The surface covered by this nanobody was mostly helical, with a glutamate, glutamines and arginines lying beside the less polar faces of a valine and a tyrosine. It belonged to a bacterial DUF4326 domain-containing protein. All structures and outcomes here were computed, and none was checked by experiment.

The target sequence: MEPRRIQMRRSAGWRKPPEAIYVGRPTIWGNPWVVGGRAHGALGPQEAQAKYEQALTRGELRDRQGNALIDRIRELEGHDLACWCAPGQACHADVLLRYANTPR

The starting nanobody: EVQLLESGGGEVQPGGSLRLSCAASGFTFSDYIMSWYRQAPGKQREWVSVIMLFGGTNYAESVKGRFTISRDNAKNTLYLQMSSLRAEDTAVYYCARDRLTGDGKDVDSWGQGTLVTVKP

A model of the two together, with the target as the first chain:
């Protein structure tokens, strides 16, 4: 059973599955690069995803204690990852999903 | 079988440009992190650049702003656009398939290399 990306929903009665990990803002896993919005110069989804991947692998994304998220990536191994991105839209959760589940 | 074939090397004057290509076959190219390495005479092979699964890129400090890595997943081809070339860029350049971070620790396949010579 391969881990998947799950879209968060606001529908009445919907709940995130208990074993899925929410990786959106404001968690440490959230993507600091803003996608979309009305402002000129907003990043496209693919550009934001690539910037996230670059920063993750450089060790530039850190928790509050200064630990690089890339060194903590295996905490996400085997879990579905939840975010607000629409199905098919490029998302930082895709990066996390792939890097957390790379075979040893 | 995995095959990586570099091309585009040659002689060039300082300040010149070259574009290296690496034709990949025998695997699903888009599933792998791809890197360029180089080895100057008498030196150890060193990392130059990496392009990752979702388009993220990183460069060695010595080449930042002068080299651009790219990939075309439809053509199974990795590229290195080199500009503002210097004598210290003279080396054999290698295409590499990496499994994790593109830092050389998980390279499992190398090309045979293409020679770049920067001459005054």
């Amino acid at each position: 059973m391969e881990p998947r990306r799950i879209q968060m929903r606001r529908s009445a009665g919907w709940r995130k599955p208990p074993e899925a990990i929410y990786v959106g803002r404001p968690t440490i896993w959230g993507n600091p690069w803003v996608v979309g919005g009305r402002a000129h110069g907003a990043l496209g989804p693919q550009e934001a995803q690539a910037k996230y991947e670059q920063a993750l692998t450089r060790g530039e994304l850190r928790d509050r204690q200064g630990n690089a998220l890339i060194d903590r990536i295996r905490e996400l191994e085997g879990h579905d990852l939840a975010c607000w991105c629409a199905p098919g839209q490029a998302c930082h959760a895709d990066v996390l999903l792939r890097y957390a589940n790379t075979p040893r | 079988e995995v095959q990586l074939l570099e091309s585009g090397g040659g002689e060039v004057q300082p300040g010149g440009s070259l574009r290296l290509s690496c034709a990949a076959s025998g695997f699903t190219f888009s599933d792998y992190i791809m890197s360029w390495y180089r080895q100057a005479p008498g030196k150890q092979r060193e990392w130059v650049s990496v392009i990752m699964l979702f388009g993220g890129t990183n460069y060695a400090e010595s080449v930042k702003g002068r080299f651009t890595i790219s990939r075309d997943n439809a053509k199974n081809t990795l590229y290195l656009q080199m500009s503002s070339l210097r004598a210290e860029d003279t080396a054999v350049y290698y295409c590499a398939r990496d499994r994790l971070t593109g830092d050389g620790k998980d390279v499992d396949s190398w090309g045979q290399g293409t020679l770049v010579t920067v001459k005054p």

Residues are numbered sequentially along each chain, without an antibody numbering scheme.

At the start, the binder's CDR2 loop supplied most of the interface. Its backbone from Leu53 to Gly56 hydrogen-bonded to target Glu53, while Asp31 in CDR1 formed a salt bridge with target Arg98. Each mutant was made from the best design so far, the working design, and compared with it.

## Mutant 1: M52I, G56N, N58F

The CDR2 changes M52I, G56N and N58F came out far behind in the prediction. Binder Met52 had rested against target Glu53 and Thr57, the Gly56 backbone had bonded to Glu53, and Asn58 had hydrogen-bonded to target Arg58. Phenylalanine could not keep that last bond, but the mutant had no reliable placement, and no single change could be blamed.

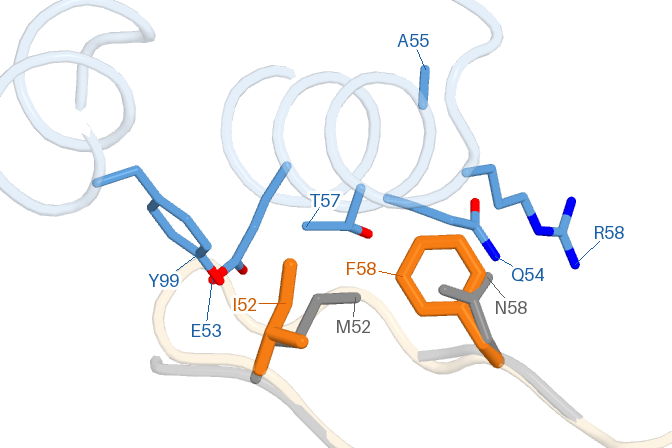
M52I and N58F laid onto the earlier pose, with old side chains in gray, new ones in orange, and target residues including Glu53, Thr57 and Arg58 in blue. The close-ups each come from a single predicted structure, whose polar contacts are dashed; the text goes by what most predictions agree on, which may be fewer bonds.

## Mutant 2: L53D, G55L, L100V

With L53D and G55L in CDR2 and L100V in CDR3, predicted affinity fell sharply. Binder Leu53 had leaned on target Arg98, Leu100 had met target Thr102, and the backbones of Leu53 and Gly55 had bonded to Glu53. The new arrangement was uncertain, though an aspartate so near that glutamate may have been repelled.

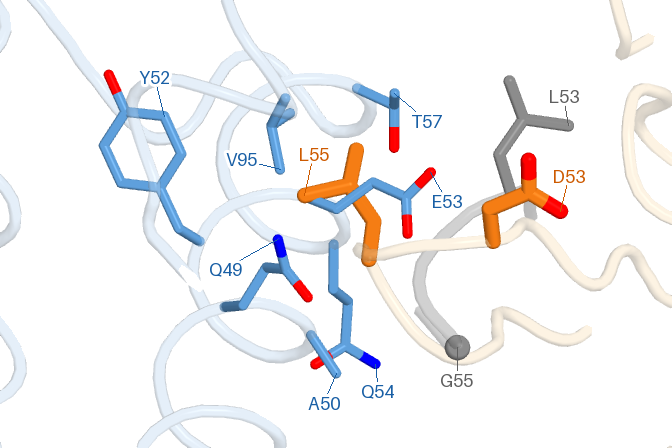
G55L and L53D laid onto the earlier pose, with target Gln49, Glu53 and Val95.

## Mutant 3: F54Y, G56K, T57N

Combining F54Y, G56K and T57N in CDR2 made the modelled interaction much weaker. Binder Phe54 had sat among target Gln49, Glu53, Asp94, Val95 and Arg98, while the backbones at 56 and 57 bonded to target Glu53 and Gln54. No dependable structure emerged. The added hydroxyl or the long lysine might have crowded the loop.

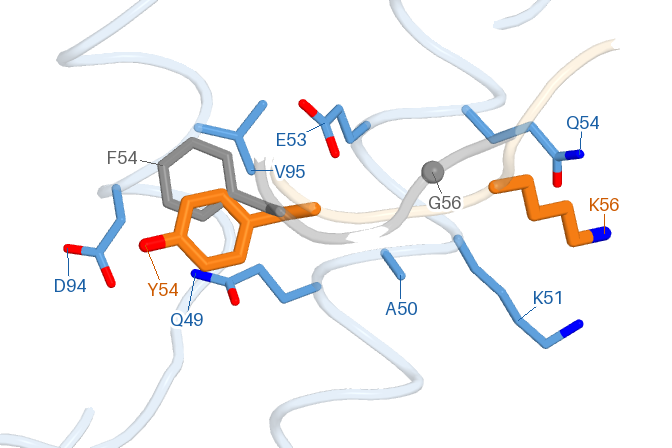
F54Y and G56K overlaid on the earlier pose, with target Glu53, Asp94 and Val95.

## Mutant 4: M52T

On its own, M52T was disfavored by the calculation. The binder's methionine had reached across target Glu53 and Thr57, and the shorter threonine probably gave up some of that packing. Its own contacts could not be established.

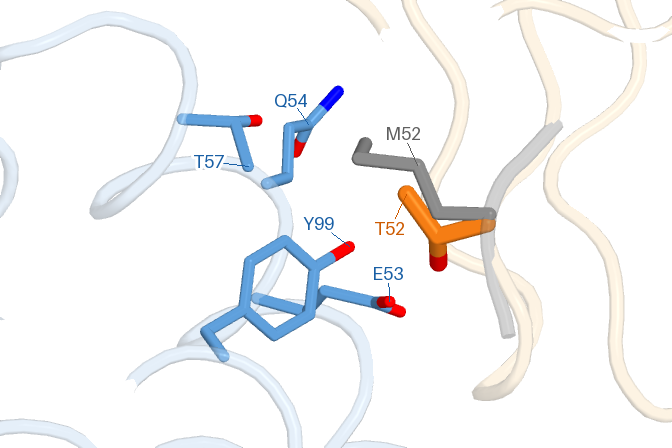
M52T laid onto the earlier pose, with target Glu53, Gln54, Thr57 and Tyr99.

## Mutant 5: F54T, R99S, L100F

F54T in CDR2, with R99S and L100F in CDR3, brought a large drop in predicted affinity. Binder Arg99 had lacked a steady partner, whereas Leu100 had touched target Thr102 and Phe54 had filled the site around target Val95. Losing that ring was a plausible cause, although the complex was too uncertain to show it.

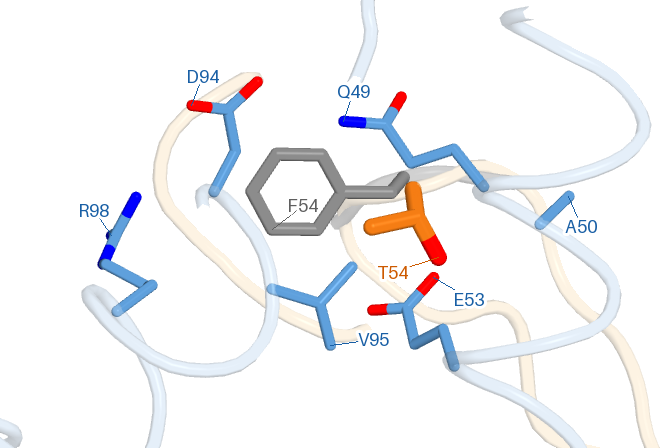
F54T overlaid on the earlier pose, with target Gln49, Val95 and Arg98.

## Mutant 6: F54I, G56M, T57S

The calculation strongly disfavored F54I, G56M and T57S together. All three binder positions had made backbone hydrogen bonds to target Glu53 or Gln54, and afterward the nanobody found no convincing position. Isoleucine kept position 54 hydrophobic, but its branched shape may have been a poor substitute for a flat ring, and methionine added bulk at 56.

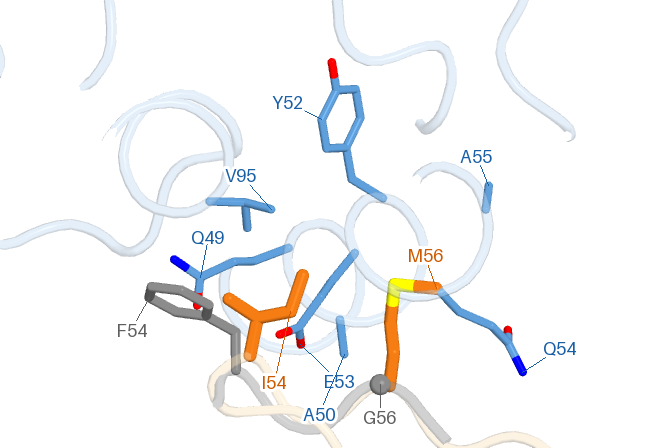
F54I and G56M laid onto the earlier pose, with target Ala50, Glu53, Gln54 and Val95.

## Mutant 7: M52T, G56N, D103S

M52T and G56N in CDR2, with D103S in CDR3, came out ahead in the prediction, and all three entered the working design. Binder Thr52 and Asn56 now offered side-chain hydrogen bonds to target Glu53, where methionine had only packed and glycine had used its backbone. Asn56 also lay against target Ala50 and Gln54. Position 103 had no steady contact before or after.

The nanobody shifted, losing the backbone bonds from its Gly55 and Thr57 and the packing of Asn58. In exchange, Ser30 bonded to target Arg98, Asp31 reached target Pro103, and Ile33 met target Thr57. M52T had lost alone and G56N had lost in other company, so the benefit seemed to depend on the combination, perhaps on both donors converging on one carboxylate.

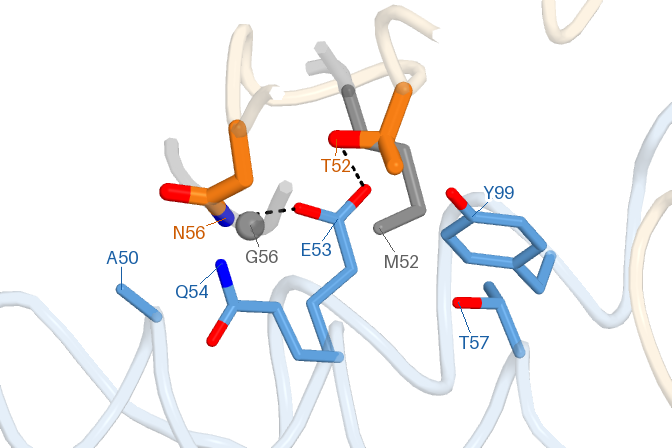
M52T and G56N, with target Ala50, Glu53, Gln54 and Thr57.

## Mutant 8: N56H

N56H greatly weakened the modelled interaction. The binder's asparagine had fitted against target Ala50 and Gln54 while bonding to Glu53. Histidine can also donate a hydrogen bond, but its ring was possibly too large here, and no trustworthy placement remained.

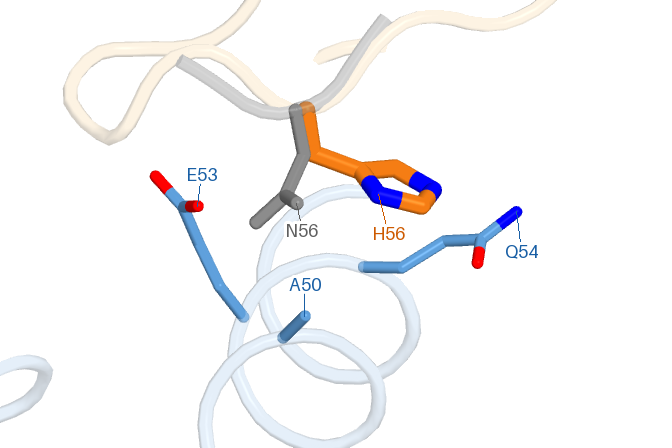
N56H, with target Ala50, Glu53 and Gln54.

## Mutant 9: N56Y

Predicted affinity fell steeply with N56Y. The compact binder amide that had bonded to target Glu53 gave way to a long aromatic group, leaving the binding geometry unresolved. Tyrosine probably lacked room against the target helix.

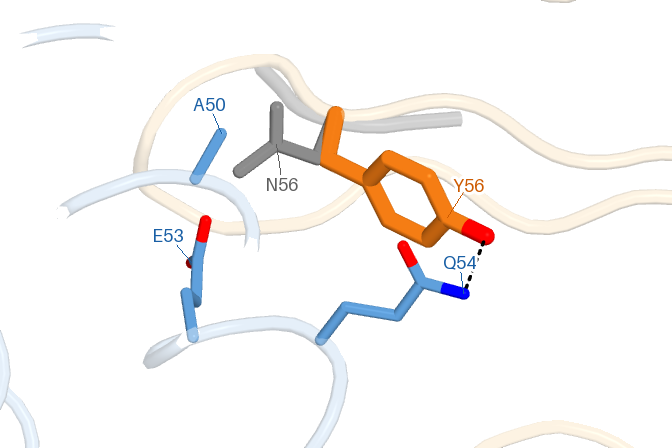
N56Y beside target Ala50, Glu53 and Gln54.

## Mutant 10: G102R

G102R in CDR3 left predicted affinity about level and was not kept. Neither glycine nor arginine held a lasting contact with the target. Binder Asn56 gained a hydrogen bond to the backbone of target Ala50, without evident benefit.

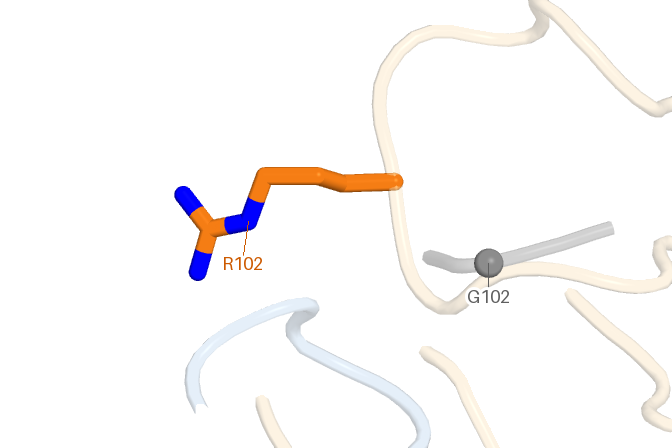
G102R, with the old binder laid onto the new pose and no target residue close enough to draw.

## Mutant 11: F54Y, L100I, S103D

F54Y, L100I and S103D together finished far behind in the prediction. Binder Phe54 had by now added target Tyr99 to its neighbors, Leu100 had rested on target Ile70, and Ser103 had no regular partner. The new contacts were undetermined. Both mutants carrying F54Y had fared badly, suggesting that the site disliked the hydroxyl, though neither isolated it.

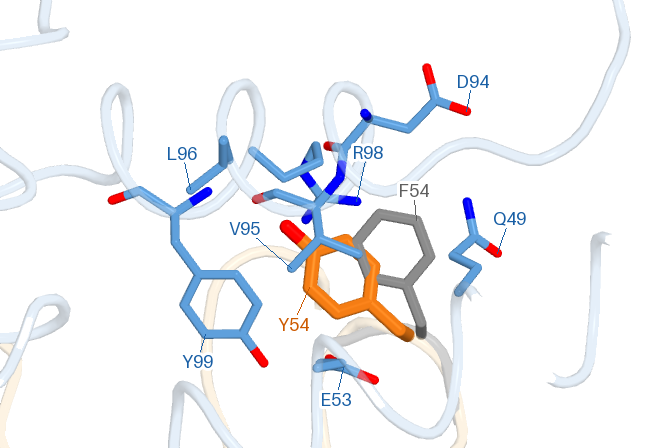
F54Y laid onto the earlier pose, with target Asp94, Val95, Arg98 and Tyr99.

## Mutant 12: N56I

N56I was heavily disfavored by the calculation. Isoleucine is close to asparagine in size, but its side chain could not hydrogen-bond to target Glu53. Although the binder could not be placed reliably, the result suggested that polarity or an unbranched beta carbon mattered alongside size.

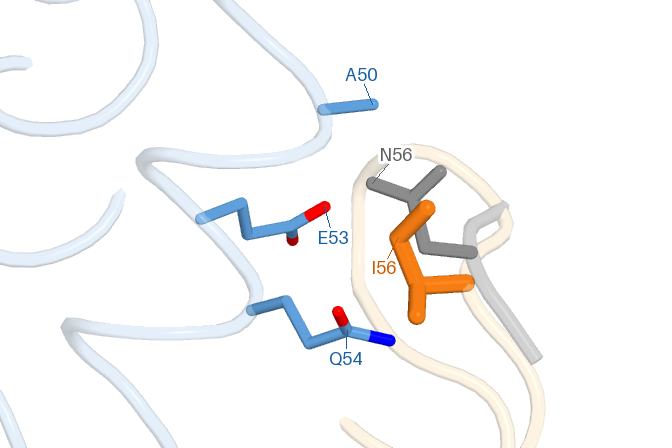
N56I, with target Ala50, Glu53 and Gln54.

## Mutant 13: L53Y

With L53Y in CDR2, the modelled interaction became far weaker. Binder Leu53 had nestled against target Arg98 and Tyr99, its backbone bonding to Glu53 and Tyr99. No clear arrangement replaced this one. The larger ring may have pushed that backbone away from its partners.

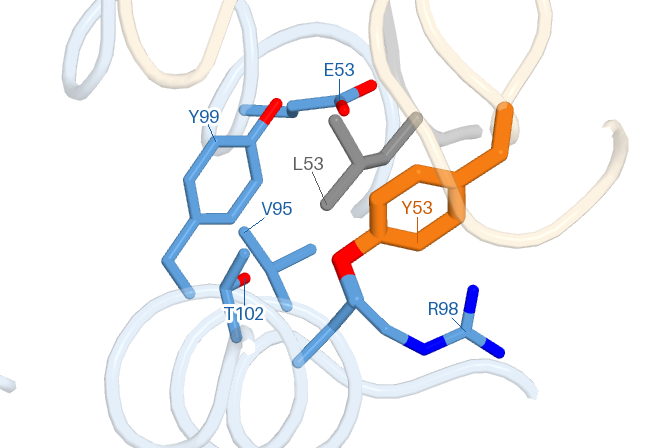
L53Y, with target Glu53, Arg98 and Tyr99.

## Mutant 14: N56S

N56S lowered predicted affinity. The binder's serine kept the hydrogen bond to target Glu53 and the contact with Gln54, but no longer reached Ala50. The loss was milder than with histidine, tyrosine or isoleucine, consistent with a site for a small polar group that asparagine filled more completely.

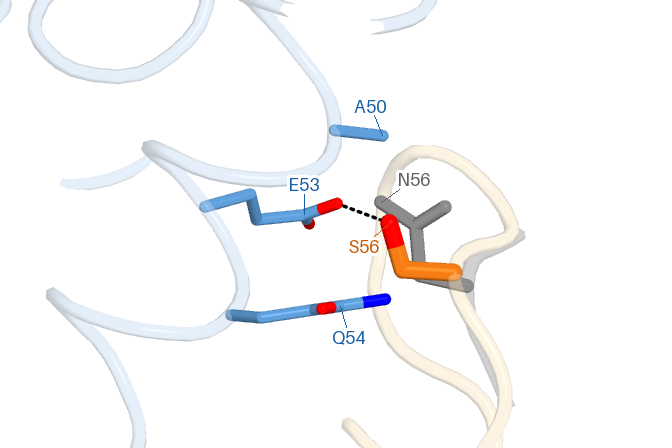
N56S beside target Ala50, Glu53 and Gln54.

## Mutant 15: Y32M, L53D, F54N

Y32M in CDR1, joined by L53D and F54N in CDR2, came out far behind in the prediction. Binder Tyr32 had only grazed target Pro103, but Leu53 and Phe54 had covered target Arg98 and Tyr99. Making both polar likely removed the hydrophobic center of the interface, and the model settled on no credible complex.

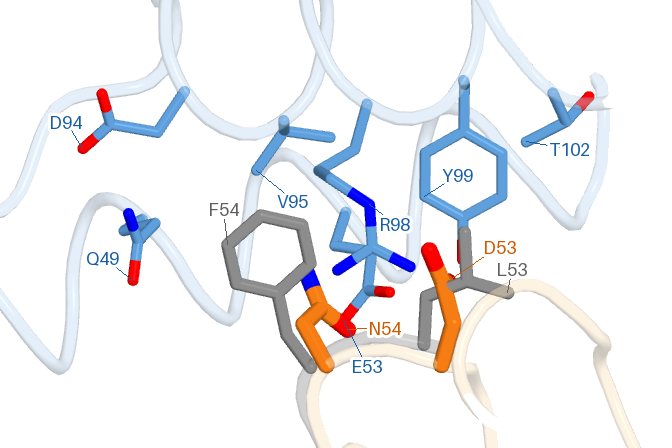
F54N and L53D overlaid on the earlier pose, with target Glu53, Val95, Arg98 and Tyr99.

## Mutant 16: D31M, T52Y, D98R

D31M, T52Y and D98R, one change in each CDR, raised predicted affinity and were carried forward. Binder Met31 gave up the salt bridge to target Arg98 but stayed against Pro103. Tyr52 lay along target Glu53 and Gln54 without threonine's hydrogen bond, and Asn56 lost its contact with Gln54.

In CDR3, the binder's new Arg98 bonded to the backbone of target Thr57, where aspartate had made no steady contact, and the Gly102 backbone gained a bond to target Asp71. These additions may have outweighed the losses, but the credit could not be assigned to one change.

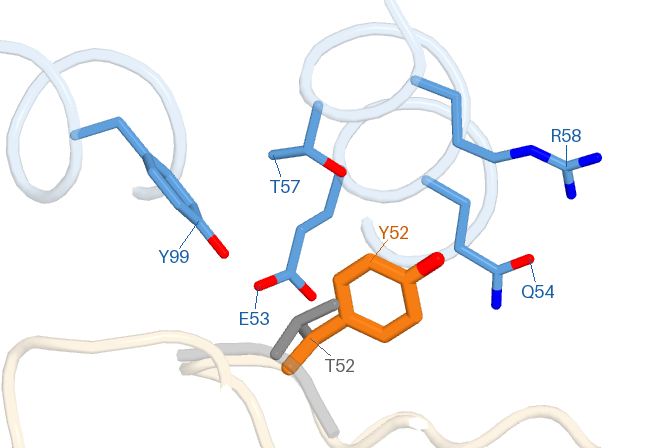
T52Y, with target Glu53, Gln54, Thr57 and Arg58.

## Mutant 17: G104I

G104I in CDR3 weakened the modelled interaction. Binder Gly104 had brushed target Thr57, Arg58 and Gly59, whereas isoleucine held no stable contact. Elsewhere, binder Tyr32 lost a bond to the backbone of target Pro103 and Ile33 left target Thr57, while Met31 and Asn56 gained contacts. This mixed exchange did not clearly explain the result.

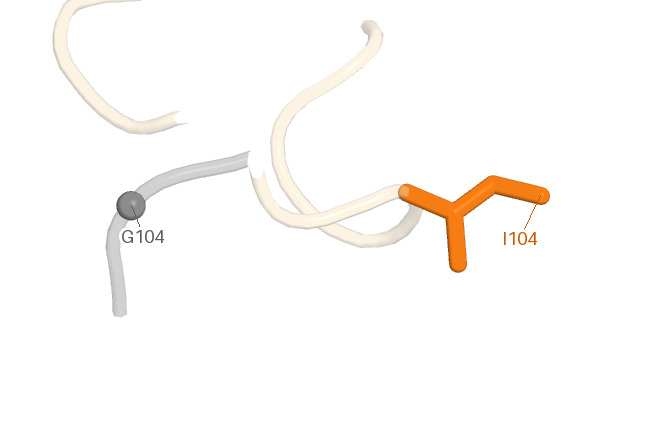
G104I, with the old binder laid onto the new pose and no target residue near enough to show.

## Mutant 18: Y52T

Y52T was strongly favored by the calculation and became the working design. Binder Thr52 gave up tyrosine's contact with target Gln54 but recovered the hydrogen bond to Glu53, while Tyr32 lost its bond to target Pro103. This isolated change suggested that bonding to the glutamate was worth more than aromatic bulk, and that mutant 16 had advanced despite its tyrosine.

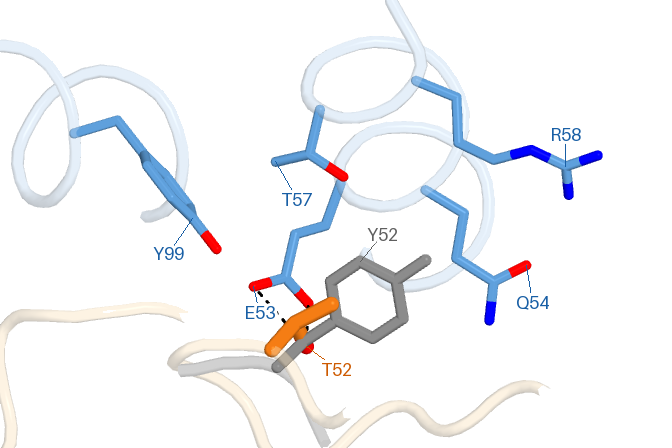
Y52T, with target Glu53, Gln54, Thr57 and Tyr99.

## What the predictions favored

Mutant 18 was the best overall, far ahead of the start in the prediction. It carried D31M, M52T, G56N, D98R and D103S.

Its sequence: EVQLLESGGGEVQPGGSLRLSCAASGFTFSMYIMSWYRQAPGKQREWVSVITLFGNTNYAESVKGRFTISRDNAKNTLYLQMSSLRAEDTAVYYCARRRLTGSGKDVDSWGQGTLVTVKP

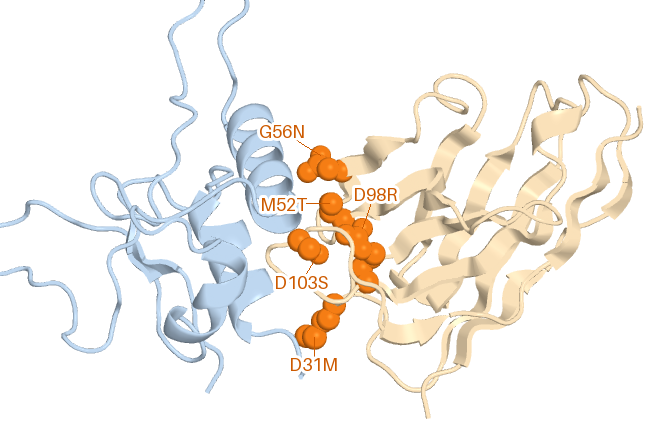
The whole final complex, with the target in pale blue, the binder in pale orange, and side chains that differ from the start as orange spheres.

The predictions favored a CDR2 that surrounded target Glu53 with hydrogen bonds, from the backbone at binder positions 53 and 54 and from small polar side chains at 52 and 56. Asparagine did best at 56, and threonine at 52 was favored with that asparagine present. Between them, Leu53 and Phe54 supplied hydrophobic cover for target Arg98 and Tyr99, with the ring also reaching Val95.

Around this center, the favored binder set nonpolar side chains against the target: Met31 on Pro103, Ile33 on Thr57 and Tyr99, and Leu100 on Thr57, Ile70 and Tyr99. The backbone of Ser30 bonded to target Arg98, and that of Gly102 to target Arg62 and Asp71. D31M and D98R were supported only as a pair.

The calculation argued against aromatic or hydrophobic residues at binder position 56, tyrosine at 52 or 53, and isoleucine at 104. Every mutant that replaced Phe54 also fell far behind, though always with other changes. Above all, the predictions favored keeping that leucine and phenylalanine, flanked by compact hydrogen-bond donors facing the target's glutamate.